The target is a Knr4/Smi1-like domain-containing protein from Snodgrassella.

Target sequence: MKHISKNDVINLIEQNQNLVDFGTAEDAVSTLHIKKAEDFLGLPFTDSYKWFLNHYTGGSICGDEIFSLYEGFDYYDSYNFNTDIAYSGDIVYHHIIKLKNKLRTDKQLFMFHSDIDGEFFFDYTKYENNECPIYIYWSEDESMFYAQNFLEFLYKRIKECQ

Starting nanobody, numbered sequentially along the chain: EVQLVESGGGLVQAGGSLRLSCAASGFTLRGYTSTWYRQAPGKEREWVAAIGSGSIIIYADSVKGRFTISRDNSKNTVYLQMNSLKPEDTAVYYCNVIRRRSSKSTEEYWGQGTQVTVSS

Predicted complex (target, then binder):
Amino acid sequence: MKHISKNDVINLIEQNQNLVDFGTAEDAVSTLHIKKAEDFLGLPFTDSYKWFLNHYTGGSICGDEIFSLYEGFDYYDSYNFNTDIAYSGDIVYHHIIKLKNKLRTDKQLFMFHSDIDGEFFFDYTKYENNECPIYIYWSEDESMFYAQNFLEFLYKRIKECQ
Amino acid sequence: EVQLVESGGGLVQAGGSLRLSCAASGFTLRGYTSTWYRQAPGKEREWVAAIGSGSIIIYADSVKGRFTISRDNSKNTVYLQMNSLKPEDTAVYYCNVIRRRSSKSTEEYWGQGTQVTVSS
């Protein structure tokens, strides 16, 4: 796959609504909340991931969750981290918990979990032109390239669960 | 009908072990954050262990190294393995599951609880 456009992804989602459980733009977090998340992480979200957040909010592909943002989650309130793990689908919450447990580095932003296939992450050591490639840990110590950006990730993942 | 049913509680001597189960029916546990809470007589209910999105697991400090939470999606069941039990672990243990789709949409269910009594 050389290039996946936003329209390619939109069309694939529309044709496969039984395979995804996404939100809508009406439920999307504000631009202000996105900036708060980026500031807290010290990492810019990629253009393709922000596009997804703005149009679809978050959700799942074939039962596997894409980590997203929750407007009500206050990253600076340590009480929320300790008392409301229901925010574990928040990409910032997930990242911080992984760092606390020293499982991964701060340059690996995990955004998708498959119980069968493994854990997917943006590799920020290769951030370029407002995009990141996506890698997958299929075992504890082994990772491999999966997609060039989040649009290709979405397209490829939906196709694979058809 | 949606149900969560806890089991596996009982009376055990200090230093012993118990395994709690929380079986879901009427919905699929996959996609929910599952949490064990406990409440001793006269005390506030407190968070014990949780397993959430991406199988992220956290424990309260008082149980770290002694308790293990796990989830078996094929059996639609969450477990709490409790080892090296102490009298202060005596409580009713509750299973909670919650799913947040957005800031406006939350689905939450509670079980009825199961008694754990640890004798000295």

All structures and binding changes here come from a computational model, and none is measured.

Mutant 1 is Gly52Thr + Gly54Asn, in the binder's CDR2 loop. The predicted outcome for engagement of the target is a loss. Neither the starting design nor the mutant can be placed reliably on the target, so contacts cannot explain it. Glycine allows turns that other residues make poorly, and the loop may need that freedom at one or both positions. The starting design remains the parent sequence.

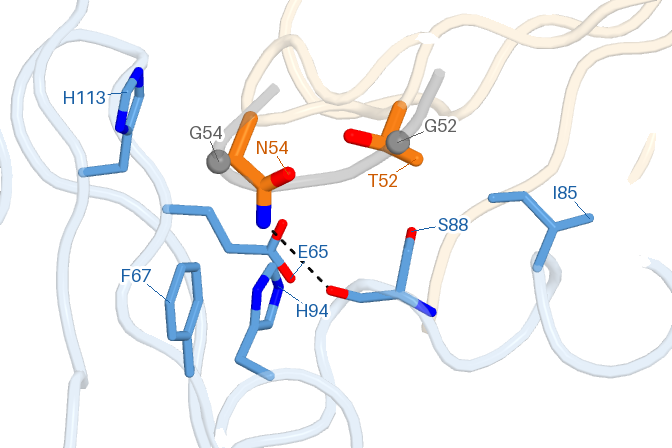
Gly52Thr + Gly54Asn, with old side chains in gray, new ones in orange, and target residues including Glu65, Ser88 and His94 in blue. The close-ups each come from a single predicted structure, whose polar contacts are dashed; the text goes by what most predictions agree on, which may be fewer bonds.

Mutant 2 is Ser53Gly + Gly54Ser, which swaps two neighbors in CDR2. As a result, some predicted affinity toward the target is lost. The binding position is again uncertain before and after. The loop's composition is unchanged, which suggests that the order of its small residues matters. The swap is dropped.

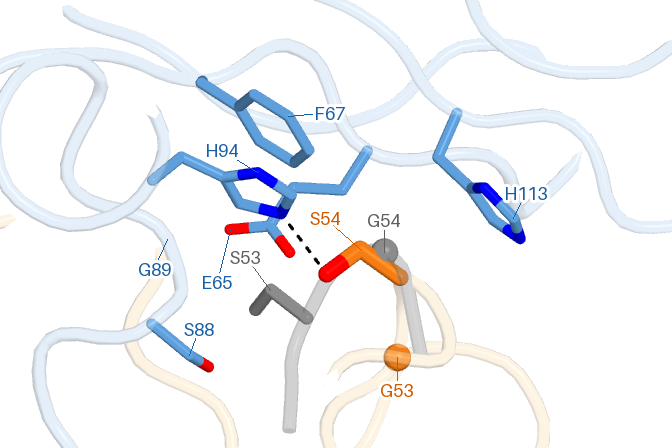
Ser53Gly + Gly54Ser, shown with target Glu65, Phe67, Ser88 and His94.

Mutant 3 is Ile51Leu + Gly52Glu, also in CDR2. In a word, the prediction is worse. There are no trustworthy contacts to compare. This is the second unfavorable pair to replace binder Gly52, but neither isolates that change. The parent sequence stays.

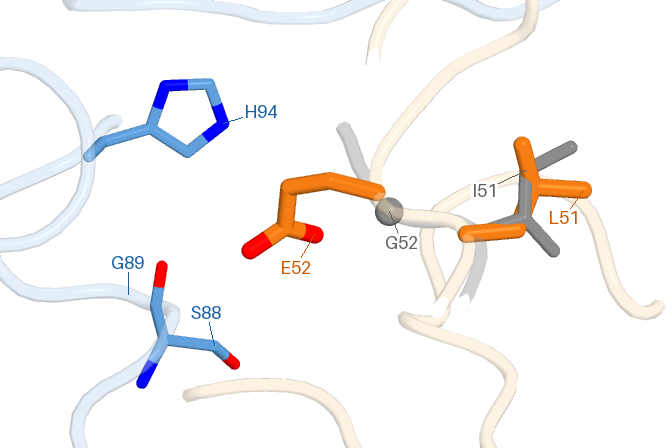
Ile51Leu + Gly52Glu, with the old binder laid onto the new pose beside target Ser88, Gly89 and His94.

Mutant 4 is Ile58Leu. With this CDR2 change, the binder is expected to bind about as strongly as before. Its placement is still unresolved, though the result is reasonable for two hydrophobic side chains that differ only in branching. Ile58 is kept.

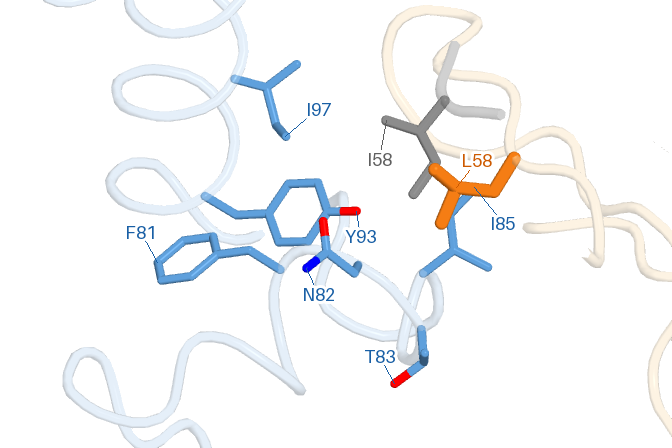
Ile58Leu, shown with target Phe81, Asn82, Ile85 and Tyr93.

Mutant 5 is Arg30Thr + Ile98Leu, in CDR1 and CDR3 respectively. The computed outcome is an improvement, and the binder now takes up a credible position on the target. Binder Thr30 rests against target Ser60, Gly63 and Asp64 and hydrogen-bonds to the Gly63 backbone. Binder Leu98 just grazes target Ala86.

A short side chain with a hydroxyl plausibly suits a close approach to the backbone around a glycine better than a long arginine does. However, the old contacts are unknown and the changes arrive together, so neither can take the credit alone. Both enter the parent sequence.

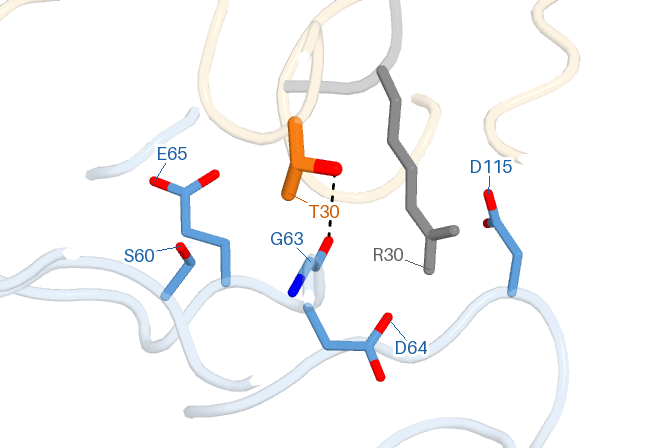
Arg30Thr, shown with target Ser60, Gly63, Asp64 and Glu65.

Mutant 6 is Thr30Gln + Ala50Trp, in CDR1 and CDR2. As a result, much of the predicted affinity is lost. In the parent sequence, Thr30 makes its hydrogen bond to target Gly63, and Ala50 sits against target Ile85. The mutant no longer has a dependable binding position. Glutamine may be too long to keep the hydrogen bond, tryptophan too large for the space beside Ile85, or both. Neither change is kept.

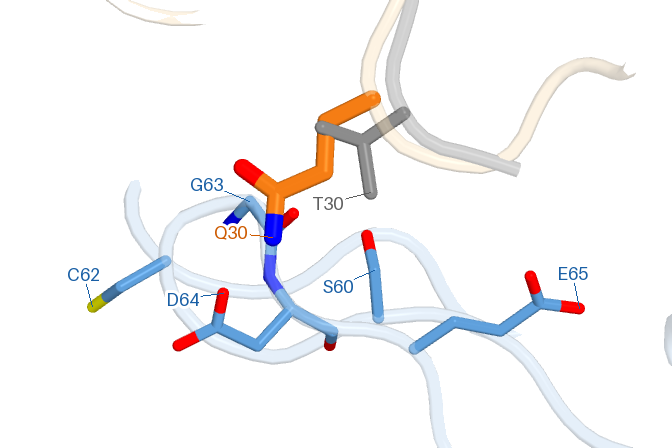
Thr30Gln, with the mutant laid onto the earlier design's pose beside target Ser60, Gly63, Asp64 and Glu65.

Mutant 7 is Gly54Lys, in CDR2. Summed up briefly, the prediction is far worse. Binder Gly54 lightly brushes target Phe67, His94 and His113, whereas the lysine mutant cannot be placed with any certainty. A long, charged side chain may not fit there, or the turn may need glycine's flexible backbone. The earlier pairs carrying asparagine and serine here are also consistent with a preference for glycine. Gly54 stays.

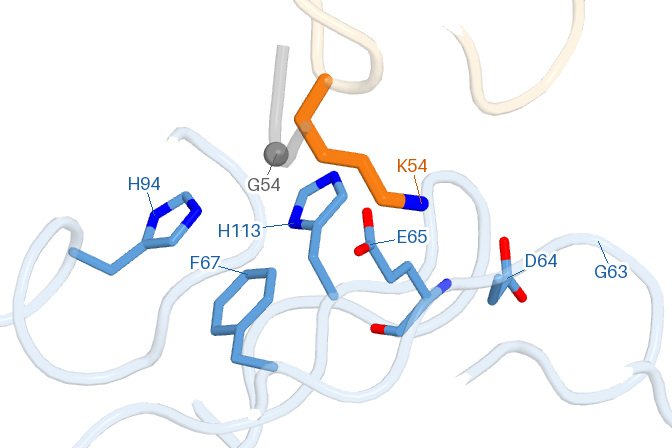
Gly54Lys, shown with target Glu65, Phe67, His94 and His113.

Mutant 8 is Ile58Trp. Changed this way, the binder is predicted to hold the target less strongly. Binder Ile58 lies against Asn82 and Ile85 in a helical part of the target. Tryptophan keeps the Ile85 contact but loses Asn82, and although binder Leu98 settles more closely on target Ala86, this does not make up the difference. Given the neutral result for leucine, position 58 seems to prefer a medium aliphatic side chain to a broad ring. The parent sequence is unchanged.

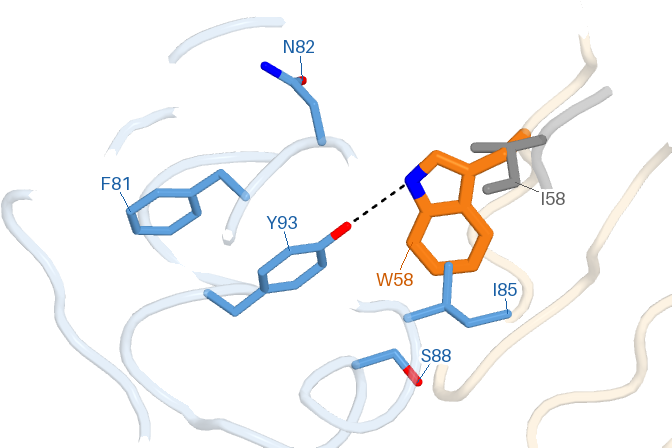
Ile58Trp, shown with target Phe81, Asn82, Ile85 and Tyr93.

Mutant 9 is Ser53Thr, in CDR2. The modelled outcome for engagement of the target is essentially no change. Binder Ser53 hydrogen-bonds to target Glu65 and lies against target Ser88, to which its backbone also bonds. Threonine retains the Ser88 interactions, touches target Glu65, Phe67 and Gly89, and adds a backbone hydrogen bond to target His94. Elsewhere, binder Arg99 gains a salt bridge to Glu65.

The hydrogen bond from position 53 to Glu65 disappears, however, which may offset these gains. More contacts need not mean better predicted binding, and Ser53 is retained.

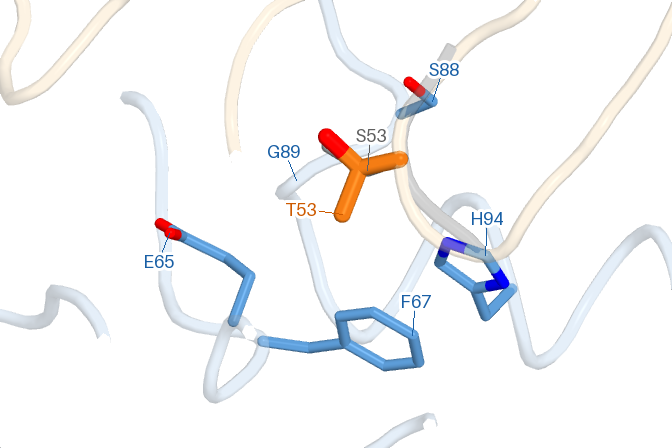
Ser53Thr, shown with target Glu65, Phe67, Ser88, Gly89 and His94.

Mutant 10 is Thr33Phe, in CDR1. Predicted affinity falls sharply as a result. Binder Thr33 both leans on target Ile85 and hydrogen-bonds to its backbone, a double role suited to a side chain with a methyl and a hydroxyl. With phenylalanine, the binder's placement becomes uncertain. The ring cannot supply that hydrogen bond and probably crowds the helix as well. Thr33 stays.

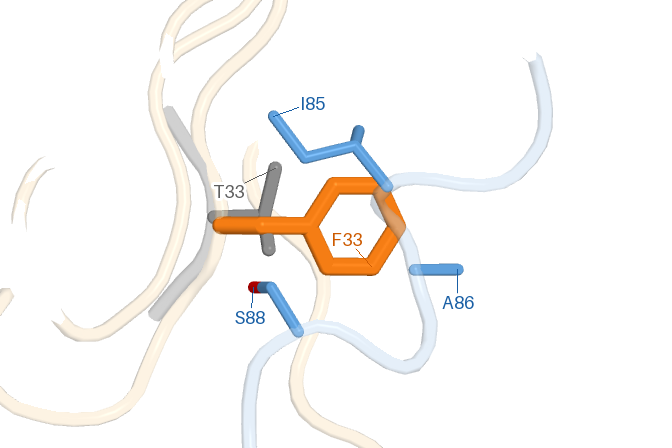
Thr33Phe, shown with target Ile85, Ala86 and Ser88.

Mutant 11 is Ala50Leu, in CDR2. In short, the computed result is much worse. The methyl of binder Ala50 meets target Ile85, while the leucine mutant has no well-defined binding position. Leucine is chemically a good partner for isoleucine, so the likely problem is space. That reading also fits the pair containing Ala50Trp, and it leaves the effect of Thr30Gln unknown. Ala50 is kept.

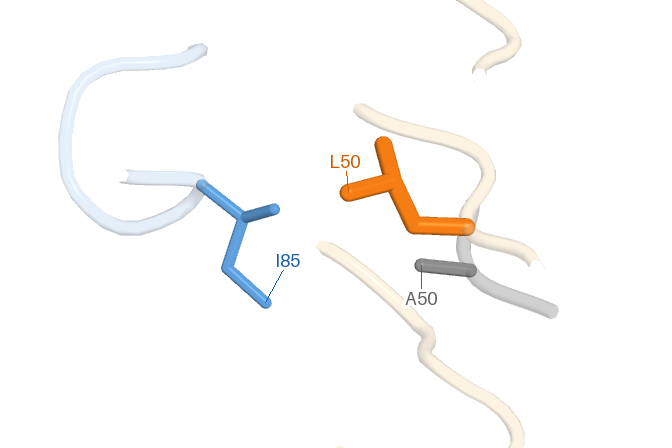
Ala50Leu, shown with target Ile85.

Mutant 12 is Ile56Phe, also in CDR2. With this change, the binder is expected to bind far less strongly. Binder Ile56 nestles against Tyr93, His94 and Ile97 on a target helix, and no reliable arrangement remains once it is replaced. Both side chains are hydrophobic, so this patch probably selects for shape, accepting a compact branched group more readily than a larger flat ring. The change is discarded.

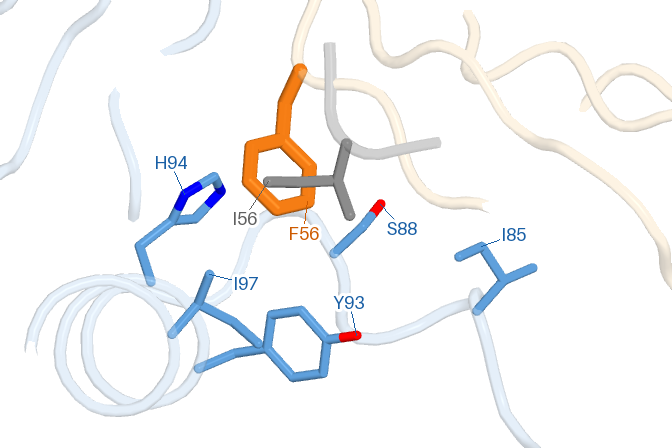
Ile56Phe, shown with target Ile85, Tyr93, His94 and Ile97.

Mutant 13 is Thr30Pro, in CDR1. The predicted outcome is little or no change in engagement. Threonine contacts target Ser60, Gly63 and Asp64, whereas proline touches only Gly63 and gives up the hydrogen bond to its backbone. That bond therefore appears dispensable. Compactness may matter more here, or proline's rigidity may compensate for the lost contacts. Thr30 remains in the parent sequence.

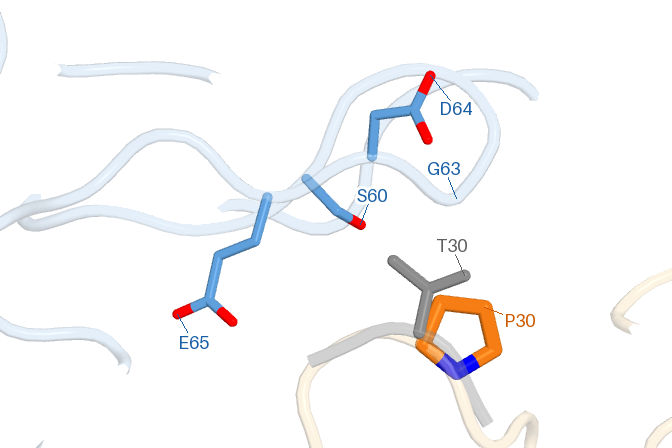
Thr30Pro, shown with target Ser60, Gly63, Asp64 and Glu65.

Mutant 14 is Arg100His, in CDR3. As a result, predicted affinity toward the target is gained. Binder Arg100 lies against target Tyr70 and Tyr87, with a hydrogen bond from its backbone to Tyr70. Histidine loses that bond, keeps both tyrosine contacts and adds target Ala86. A compact ring may fit this largely aromatic patch better than a long, flexible, charged chain. His100 joins the parent sequence.

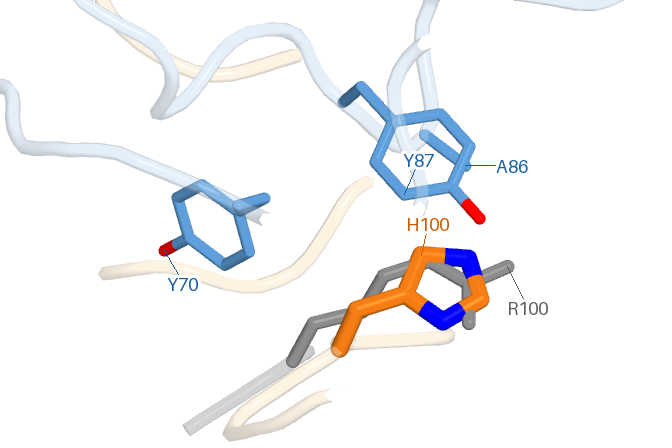
Arg100His, shown with target Tyr70, Ala86 and Tyr87.

Mutant 15 is Leu98Phe, in CDR3. Put briefly, the prediction is far worse. In the current parent sequence, Leu98 sits against target Ala86, but with phenylalanine the binder cannot be positioned with confidence. Alanine's small side chain lets the target helix come close, perhaps leaving too little room for a rigid aromatic ring. Leu98 stays.

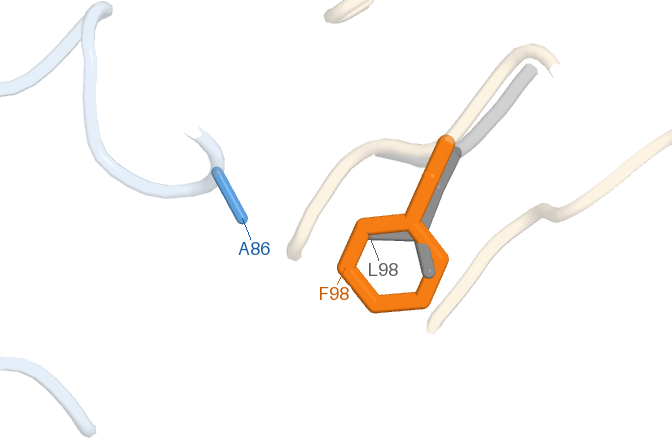
Leu98Phe, shown with target Ala86.

Mutant 16 is His100Pro. With this CDR3 change, the binder is predicted to bind the target more strongly. Proline touches the same target residues as histidine, Tyr70, Ala86 and Tyr87, so the contacts alone do not explain the gain. Its nonpolar ring often sits well against aromatic faces, and its restricted backbone may hold the loop in a suitable shape. Pro100 is carried forward.

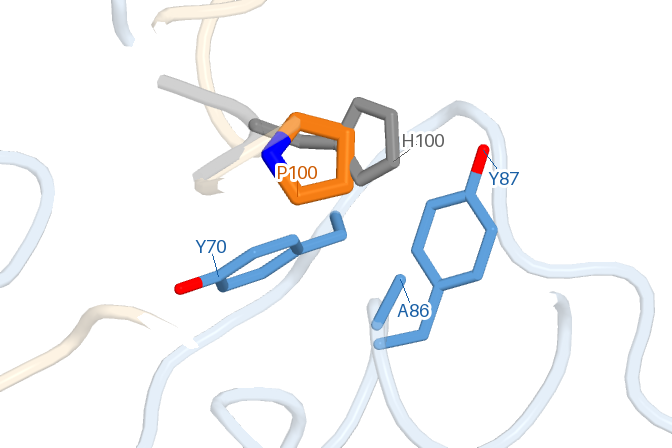
His100Pro, shown with target Tyr70, Ala86 and Tyr87.

The best design overall is mutant 16, which differs from the start by Arg30Thr + Ile98Leu + Arg100Pro. Its predicted binding is far better than that of the starting design, and confidence in its modelled interface is moderate.

Final sequence: EVQLVESGGGLVQAGGSLRLSCAASGFTLTGYTSTWYRQAPGKEREWVAAIGSGSIIIYADSVKGRFTISRDNSKNTVYLQMNSLKPEDTAVYYCNVLRPRSSKSTEEYWGQGTQVTVSS

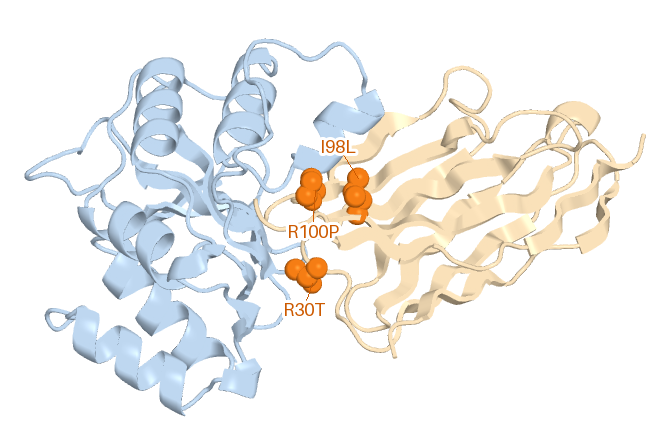
The whole final complex, with the target in pale blue, the binder in pale orange and the side chains that differ from the start as orange spheres.

The predictions favor a binder that fits compact side chains closely around the target's helical residues Ile85, Ala86 and Tyr87. Target Ile85 is central, contacted by binder Thr33, Ala50, Ile56 and Ile58. The preferred set is a small hydrogen-bonding residue at 33, a very small one at 50, and medium aliphatic residues at 56 and 58. Ile56 also covers target Tyr93, His94 and Ile97, while Ile58 reaches target Phe81. In CDR3, the predictions favor leucine at 98 against target Ala86, and proline over histidine over arginine at 100, against target Tyr70 and Tyr87.

At the more polar part of the site, they favor a compact residue at binder position 30 beside target Gly63, where threonine and proline do about equally well. Serine or threonine serves at 53 near target Glu65 and Ser88, and glycine is preferred at 54. In the final model, binder Ser55 also hydrogen-bonds to target Asp115 and framework Trp47 rests on target Asn82, although neither binder position is tested.

The main thing the predictions disfavor is added bulk. Phenylalanine at binder position 33, 56 or 98, leucine at 50 and lysine at 54 each bring a large predicted loss, and tryptophan at 58 a smaller one. Replacing binder Gly52 also looks unfavorable, though that evidence comes only from paired changes.